Q: How can a small protein hold a surface where clustered glutamates sit beside an arginine, with histidines and exposed loop backbone nearby? That is the problem posed by ADP-ribose pyrophosphatase YjhB, a NUDIX family protein from Micromonosporaceae.

Target sequence: MIRHFTSSAIVFNDEGHVLLVHHNKIDQWLYPGGHVDPNEDPAEAALREVHEETGIIADILGPQPFRHPAVRSIPSPFAIIEMDIEDRKVGPHRHIDFVYVCQAAGGDLAAQVEEVGGARWVPVENMAALRTPAELPALVSEAARLIPQPA

Starting 85-residue minibinder: MEKASEEDRAIVDRLYRRFKELHRRNPSPETAALYRVAKRARRKGYYSQKVGEAFAQLAKLVDDEEQKRDLRYLAKRFDERGDLG

This is the structural model for those sequences.
Amino acid sequence: MIRHFTSSAIVFNDEGHVLLVHHNKIDQWLYPGGHVDPNEDPAEAALREVHEETGIIADILGPQPFRHPAVRSIPSPFAIIEMDIEDRKVGPHRHIDFVYVCQAAGGDLAAQVEEVGGARWVPVENMAALRTPAELPALVSEAARLIPQPA
Amino acid sequence: MEKASEEDRAIVDRLYRRFKELHRRNPSPETAALYRVAKRARRKGYYSQKVGEAFAQLAKLVDDEEQKRDLRYLAKRFDERGDLG
């Protein structure tokens, strides 16, 4: 079974809403993500995919990374998960997905992108009403614990 | 992942150059989206269903008939030959 490495980002805004992208072919809402490119680390890939798919600039949240002058540390993913992918061109294969939790730090979704169903900020409580991968609402709920609560 | 044909990459490259210039001259959410998607497609260089969906969305945003036709053509090519990734 072929395995591909992907990175994804669960991005929250100041209101605690989560950034989702609609994929028309499968009629599901997913958090932004995609393949890790050659010479790219998984954190770079996650942030790049967020910007490419939505225009949003995000910062990764998580524990302070290991620090030592001899190395450059890469942010640890929030989760590493494997899922089966059905693809008519490639056939059955798997993605090993590095999932990062992020805070929006810049950019705005274009009104035209939202209007044509590309990307949206979705309140966490509204996730159950959307067609998503089965694990996504639970993973978002876990991720939300990293987000500072409003006063 | 299937590398996009030289012909299809040439169309992508032409759209990229035009949308980059359009956005530079007329910055807006619409021109940013056009530029962003074309830049993504040019960088990846392979067929992708996600990029195909983005091209279909962009075709709704452009008024130029040639660009609309190119975007719709690319949307079909990338959907038919691309993977989900």

A: Charges and hydrogen bonds need suitably placed partners. Every structure and outcome here is predicted, not measured.

Q: The binder's Arg36, in helix 2, lies against target Glu52 and hydrogen-bonds to its backbone. Tell me what Arg36→Tyr does to affinity.

A: Lowers it, by prediction, and leaves no reliable pose. A rigid ring may be unable to reproduce arginine's reach to the backbone.

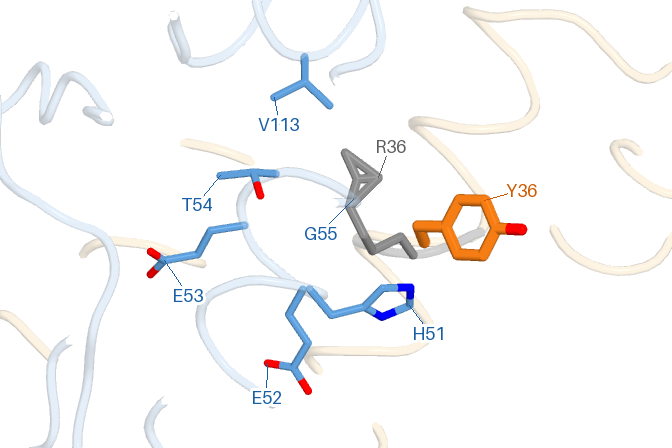
Arg36→Tyr near target Glu52, with the old side chain gray, the new one orange and target residues blue. Throughout, dashed lines are the polar contacts of just the one model drawn; the text follows the consensus of the predictions, so the two can differ.

Q: Binder Arg43, in helix 2, forms salt bridges with target Asp37 and Glu52 and rests against Arg48. Binder Asp79, in helix 4, pairs with target Lys25 and Arg88. Assess whether Arg43→Met/Asp79→Lys gains or loses affinity.

A: It is expected to lose affinity, and its placement is uncertain. Both substitutions remove complementary charges, so either could be responsible.

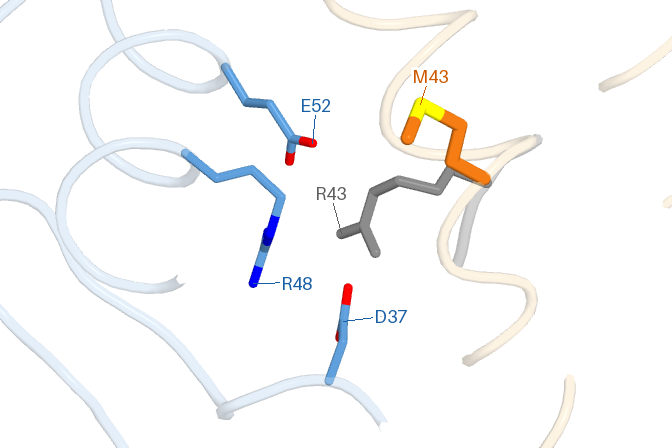
Arg43→Met with target Asp37, Arg48 and Glu52.

Q: What is Arg36→Asn likely to do to binding, given the arginine's hold on target Glu52?

A: Likely diminish it, with no dependable pose. Asparagine can donate hydrogen bonds but, like tyrosine, lacks the length and positive charge that probably suit this acidic spot.

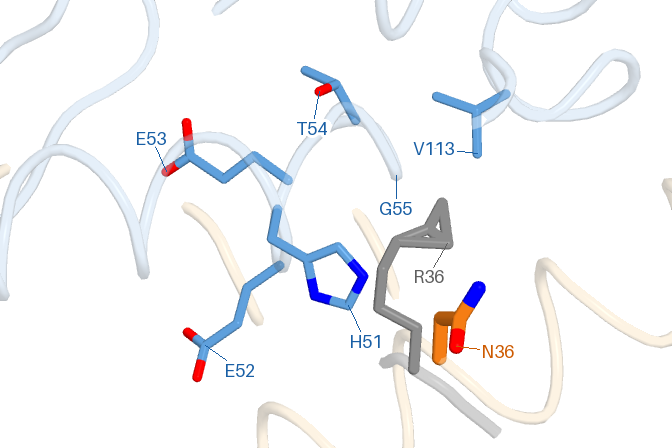
Arg36→Asn near target His51, Glu52 and Thr54.

Q: Besides Arg36 on target Glu52, the binder has Arg40 in helix 2 bridging target Glu49, Glu52 and Glu53. Its own Glu53, in helix 3, bonds to the target backbone at Asn24 and Lys25. Weaker or stronger with Arg36→Tyr/Arg40→Leu/Glu53→Gln?

A: Weaker, as modelled, without a convincing pose. Tyr36 is already unfavorable alone, so this says little about the other two.

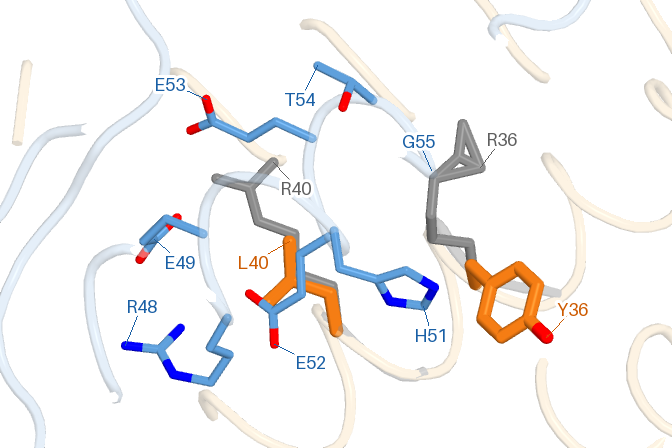
Arg36→Tyr/Arg40→Leu laid onto the earlier design's pose, near target Glu49, Glu52 and Glu53.

Q: Binder Glu30, in helix 2, has no steady contact; Gln57, in helix 3, rests on target Val116; and Arg81, in helix 4, grazes target Lys89. Would swapping to Glu30→Leu/Gln57→Gly/Arg81→His improve on the start?

A: Yes, a predicted improvement, making this the best design so far. Leu30 brushes target Val113, Gly57 brushes Glu115 and Val116, and His81 has no steady partner. Binder Leu61 now meets target Glu115, while binder Asp79 loses its bridge to Arg88. Glycine may let helix 3 settle closer, but no single substitution can be credited.

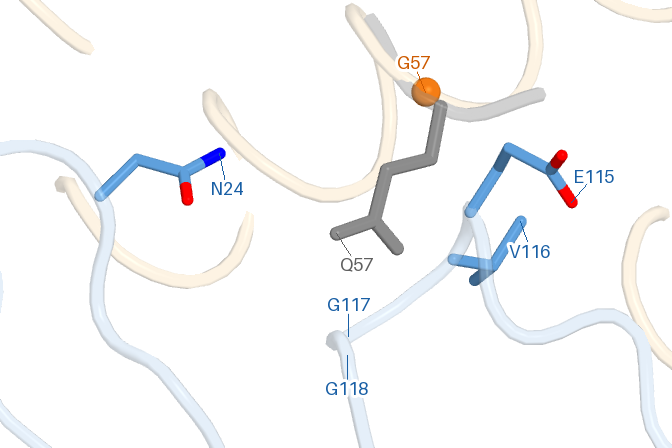
Gln57→Gly beside target Glu115, Val116 and Gly117.

Q: Building on that, tell me what Arg43→Lys does to affinity, with the arginine bridging target Asp37 and Glu52.

A: The prediction lowers it. Lysine forms neither bridge, yet stays near the like charge of target Arg48. Charge alone seems insufficient; arginine's broad guanidinium group is probably needed to span both acids.

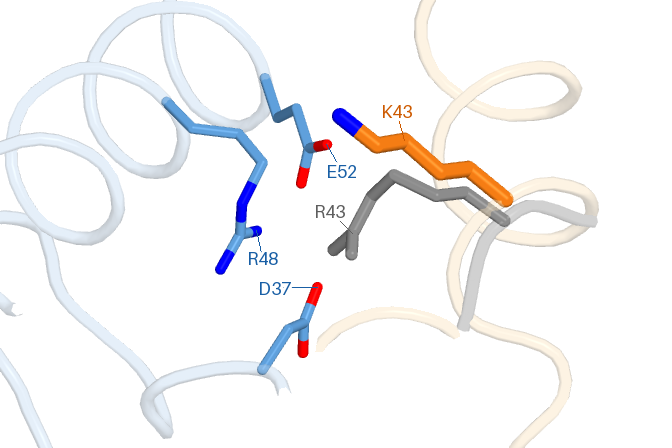
Arg43→Lys among target Asp37, Arg48 and Glu52.

Q: The binder's C-terminal Gly85 just skims target Gly34, His35 and His95. Is Gly85→Asp likely to gain or lose affinity?

A: Likely neither, so it is not kept. Aspartate touches and hydrogen-bonds to target His35, and binder Asp79 regains its bridge to Arg88. The cost of shedding water may offset those gains.

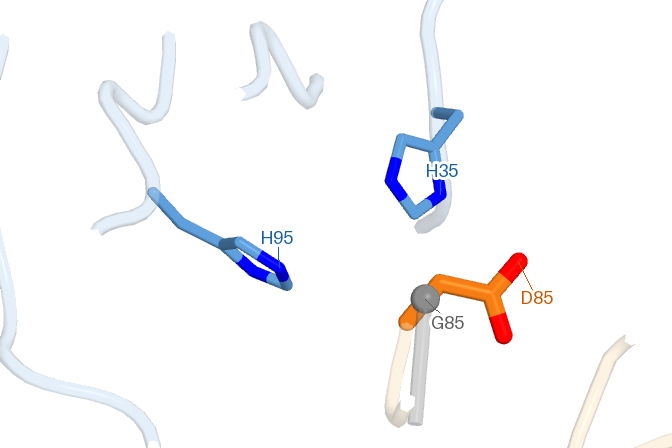
Gly85→Asp with target His35 and His95.

Q: Binder Ala4, in the N-terminal loop, has no steady partner, while binder Glu53 hydrogen-bonds to target His23 and the backbone of Asn24 and Lys25. What is Ala4→Leu/Glu53→Phe likely to do?

A: Likely diminish binding. Leu4 finds no partner either, and Phe53 leans on target His23 and Lys25 without hydrogen bonds. Losing those bonds is the plausible cause, though the substitutions are not separated.

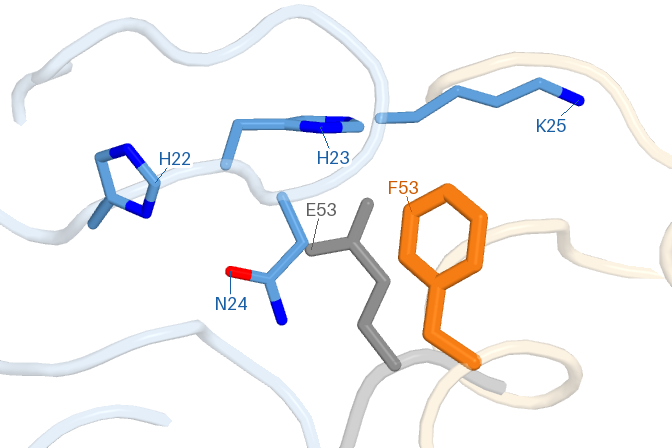
Glu53→Phe beside target His23, Asn24 and Lys25.

Q: Leu84, in the binder's tail, lies against target Ile85 and Asp87. Weaker or stronger with Leu84→Phe?

A: Neither, by prediction, and leucine stays. The ring contacts target His23, Ile26 and Leu30, with a backbone hydrogen bond to Asp87. It apparently trades one hydrophobic contact for another.

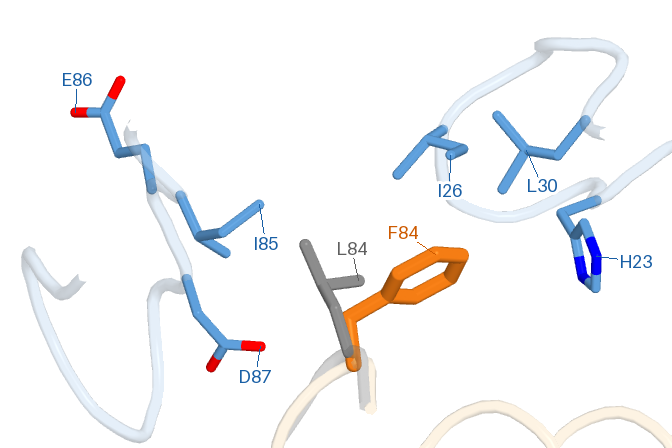
Leu84→Phe near target His23, Ile26, Leu30 and Asp87.

Q: Binder Lys44, in helix 2, pairs with target Glu49, close to Arg48. Would Lys44→Trp improve on the best design so far?

A: No, a large predicted setback, with no trustworthy pose. Tryptophan gives up the salt bridge and probably fits poorly among charged groups.

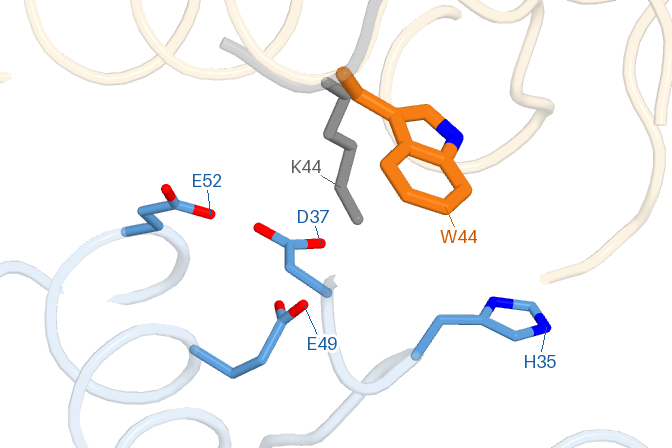
Lys44→Trp near target Asp37, Glu49 and Glu52.

Q: Asp83, in the binder's tail, touches target Val90. Tell me what Asp83→Glu does to affinity.

A: Leaves it about unchanged in the model, so aspartate stays. Glutamate keeps that contact and hydrogen-bonds to target His4 and His35. Such bonds from a flexible tail may be worth little.

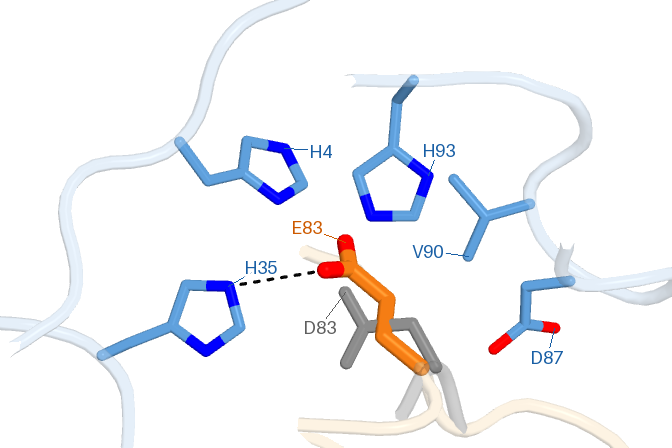
Asp83→Glu with target His4, His35 and Val90.

Q: Binder Arg43 bridges target Asp37 and Glu52, and binder Gly57 skims target Glu115 and Val116. Assess Arg43→Gly/Gly57→Glu.

A: It is expected to lose much affinity, and no pose is credible. Glycine removes both bridges and may loosen the helix, while Glu57 could repel target Glu115. Their shares are unknown.

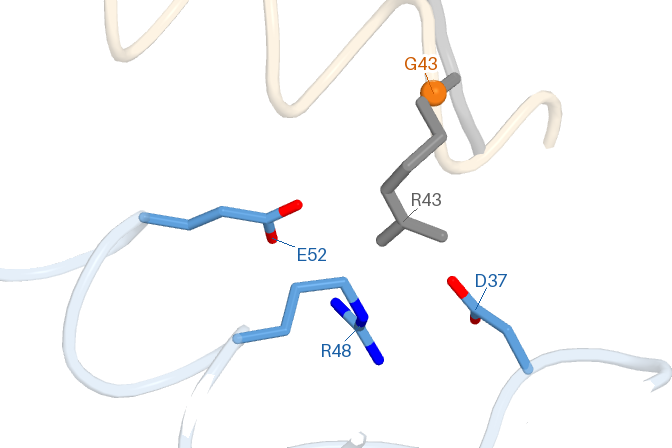
Arg43→Gly with target Asp37, Arg48 and Glu52.

Q: Binder Lys44 pairs with target Glu49, the nearby loop's Tyr46 hydrogen-bonds to target Asp37, and binder Asp83 touches target Val90. What is Lys44→Tyr/Tyr46→Arg/Asp83→Ser likely to do?

A: Likely diminish binding. Tyr44 rests on target Asp37, Arg46 finds no steady partner, and Ser83 only grazes target Asp87 and Val90. The lost salt bridge and hydrogen bond may both matter.

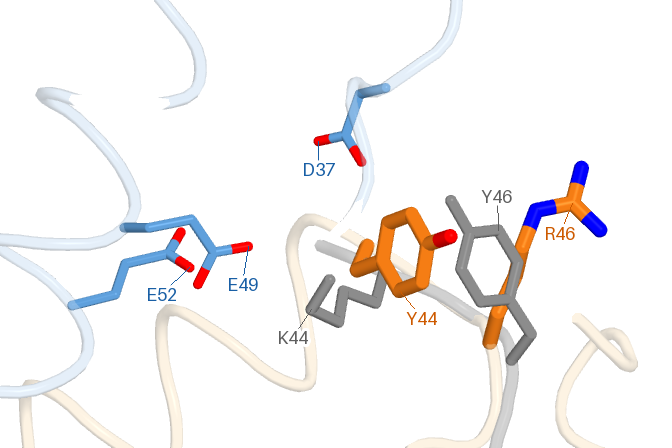
Lys44→Tyr/Tyr46→Arg near target Asp37, Glu49 and Glu52.

Q: The binder's Met1 lies on target His35, its Arg43 bridges Asp37 and Glu52, and its Asp83 meets Val90. Weaker or stronger with Met1→Glu/Arg43→Tyr/Asp83→Ala?

A: Predicted to be far weaker, with no settled pose. Losing Arg43 is the leading suspect, since even lysine falls short there, but the others may contribute.

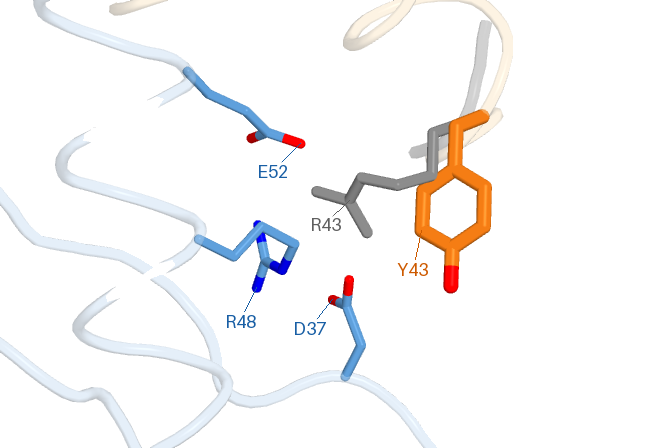
Arg43→Tyr laid onto the earlier design's pose, with target Asp37, Arg48 and Glu52.

Q: Binder Arg40 bridges target Glu49, Glu52 and Glu53, while binder Gly85 skims target Gly34, His35 and His95. Would Arg40→Ala/Gly85→Asp be an improvement?

A: Yes, the prediction favors it, and it becomes the best design so far. Ala40 still touches target Glu52. Asp85 meets target Gly34 and hydrogen-bonds to His35, despite nearing Glu49, and binder Lys50 gains packing against target Glu53. Since Asp85 alone changes little, the gain points to Ala40 or the combination. Perhaps alanine relieves crowding among the binder's positive side chains.

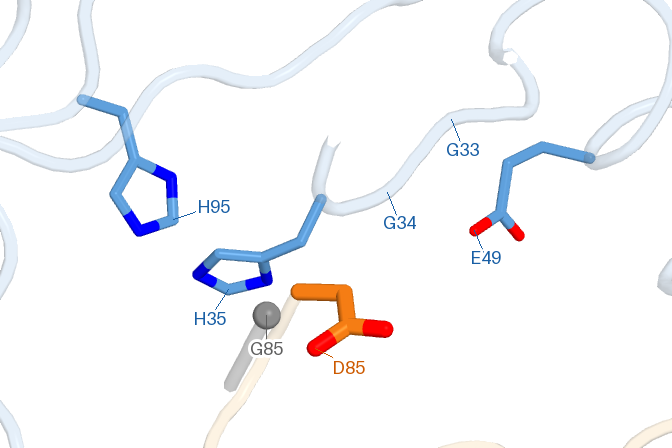
Gly85→Asp near target Gly34, His35, Glu49 and His95.

Q: In that design, binder Ala40 touches target Glu52, Tyr46 grazes target Asp37, and Asp79 bonds to target Lys25 and Arg88. Tell me what Ala40→Tyr/Tyr46→Arg/Asp79→Gln does to affinity.

A: Lowers it sharply, by prediction, leaving the placement unresolved. Tyr40 may be too bulky, and Gln79 cannot form the salt bridge to target Lys25, but neither effect is isolated.

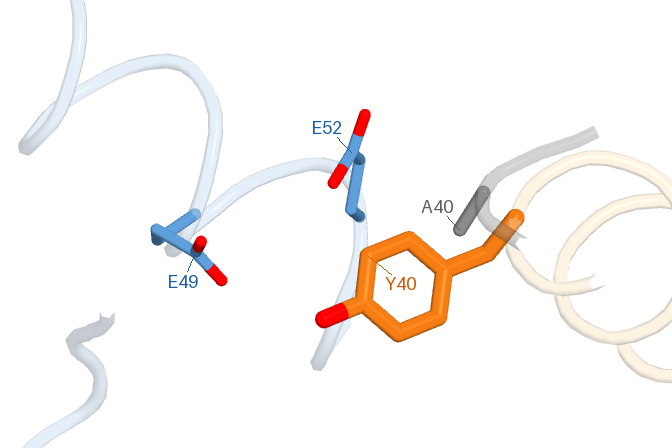
Ala40→Tyr beside target Glu49 and Glu52.

Q: Binder Glu53 lies against target His23 and Asn24 and bonds to the backbone of Asn24 and Lys25. Assess whether Glu53→Gln gains or loses affinity.

A: It is expected to gain a great deal, and is kept. Gln53 hydrogen-bonds to the target backbone at His22 and Asn24. Binder Gln49 now meets target His23, and binder His81 makes a backbone bond to target Lys89, though Leu61 leaves target Glu115. The amide probably suits exposed backbone because it both donates and accepts hydrogen bonds without burying a charge. Its earlier appearance alongside Tyr36 and Leu40 may have masked this.

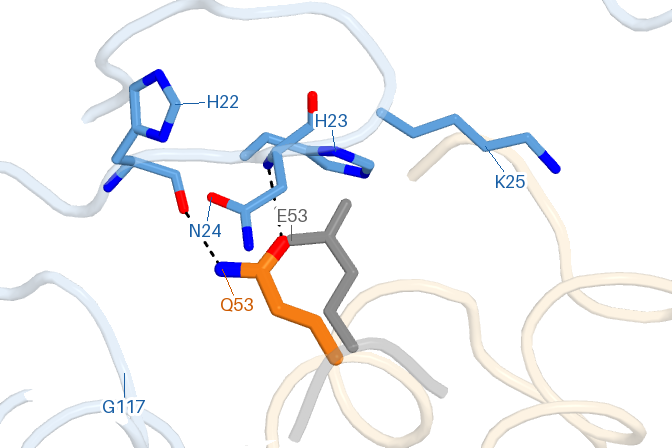
Glu53→Gln with target His22, His23, Asn24 and Lys25.

Q: Which design is best overall?

A: That one, carrying Glu30→Leu/Arg40→Ala/Glu53→Gln/Gln57→Gly/Arg81→His/Gly85→Asp. It is predicted to bind far better than the start, with a confidently modelled interface.

Its sequence: MEKASEEDRAIVDRLYRRFKELHRRNPSPLTAALYRVAKAARRKGYYSQKVGQAFAGLAKLVDDEEQKRDLRYLAKRFDEHGDLD

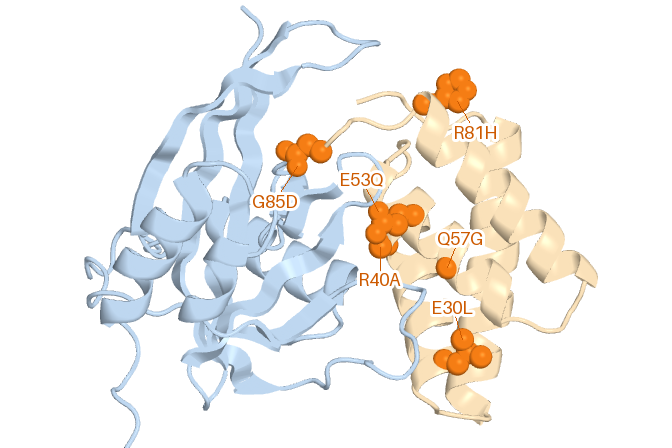
The whole final complex, with the target pale blue, the binder pale orange and side chains that differ from the start as orange spheres.

Q: What does this target want from a binder?

A: The predictions favor long, positive side chains on helix 2: Arg36 at the backbone of target Glu52, Arg43 spanning target Asp37 and Glu52, and Lys44 pairing with target Glu49 and Glu52. Binder position 40 does well with a small alanine, at least alongside Asp85.

On helix 3, they favor a neutral amide at position 53 facing the target backbone at His22 and Asn24. The best design also keeps Lys50 paired with target Glu53, Leu58 and Leu61 on target Val116 and Val113, and helix 4's Asp79 paired with target Lys25, though none is examined alone.

The binder's tail tolerates Glu83, Phe84 or Asp85 individually, with little predicted gain. The predictions argue against aromatic rings at binder positions 36, 43, 44 and 53, most clearly 36 and 44, and against replacing Arg43 even with lysine.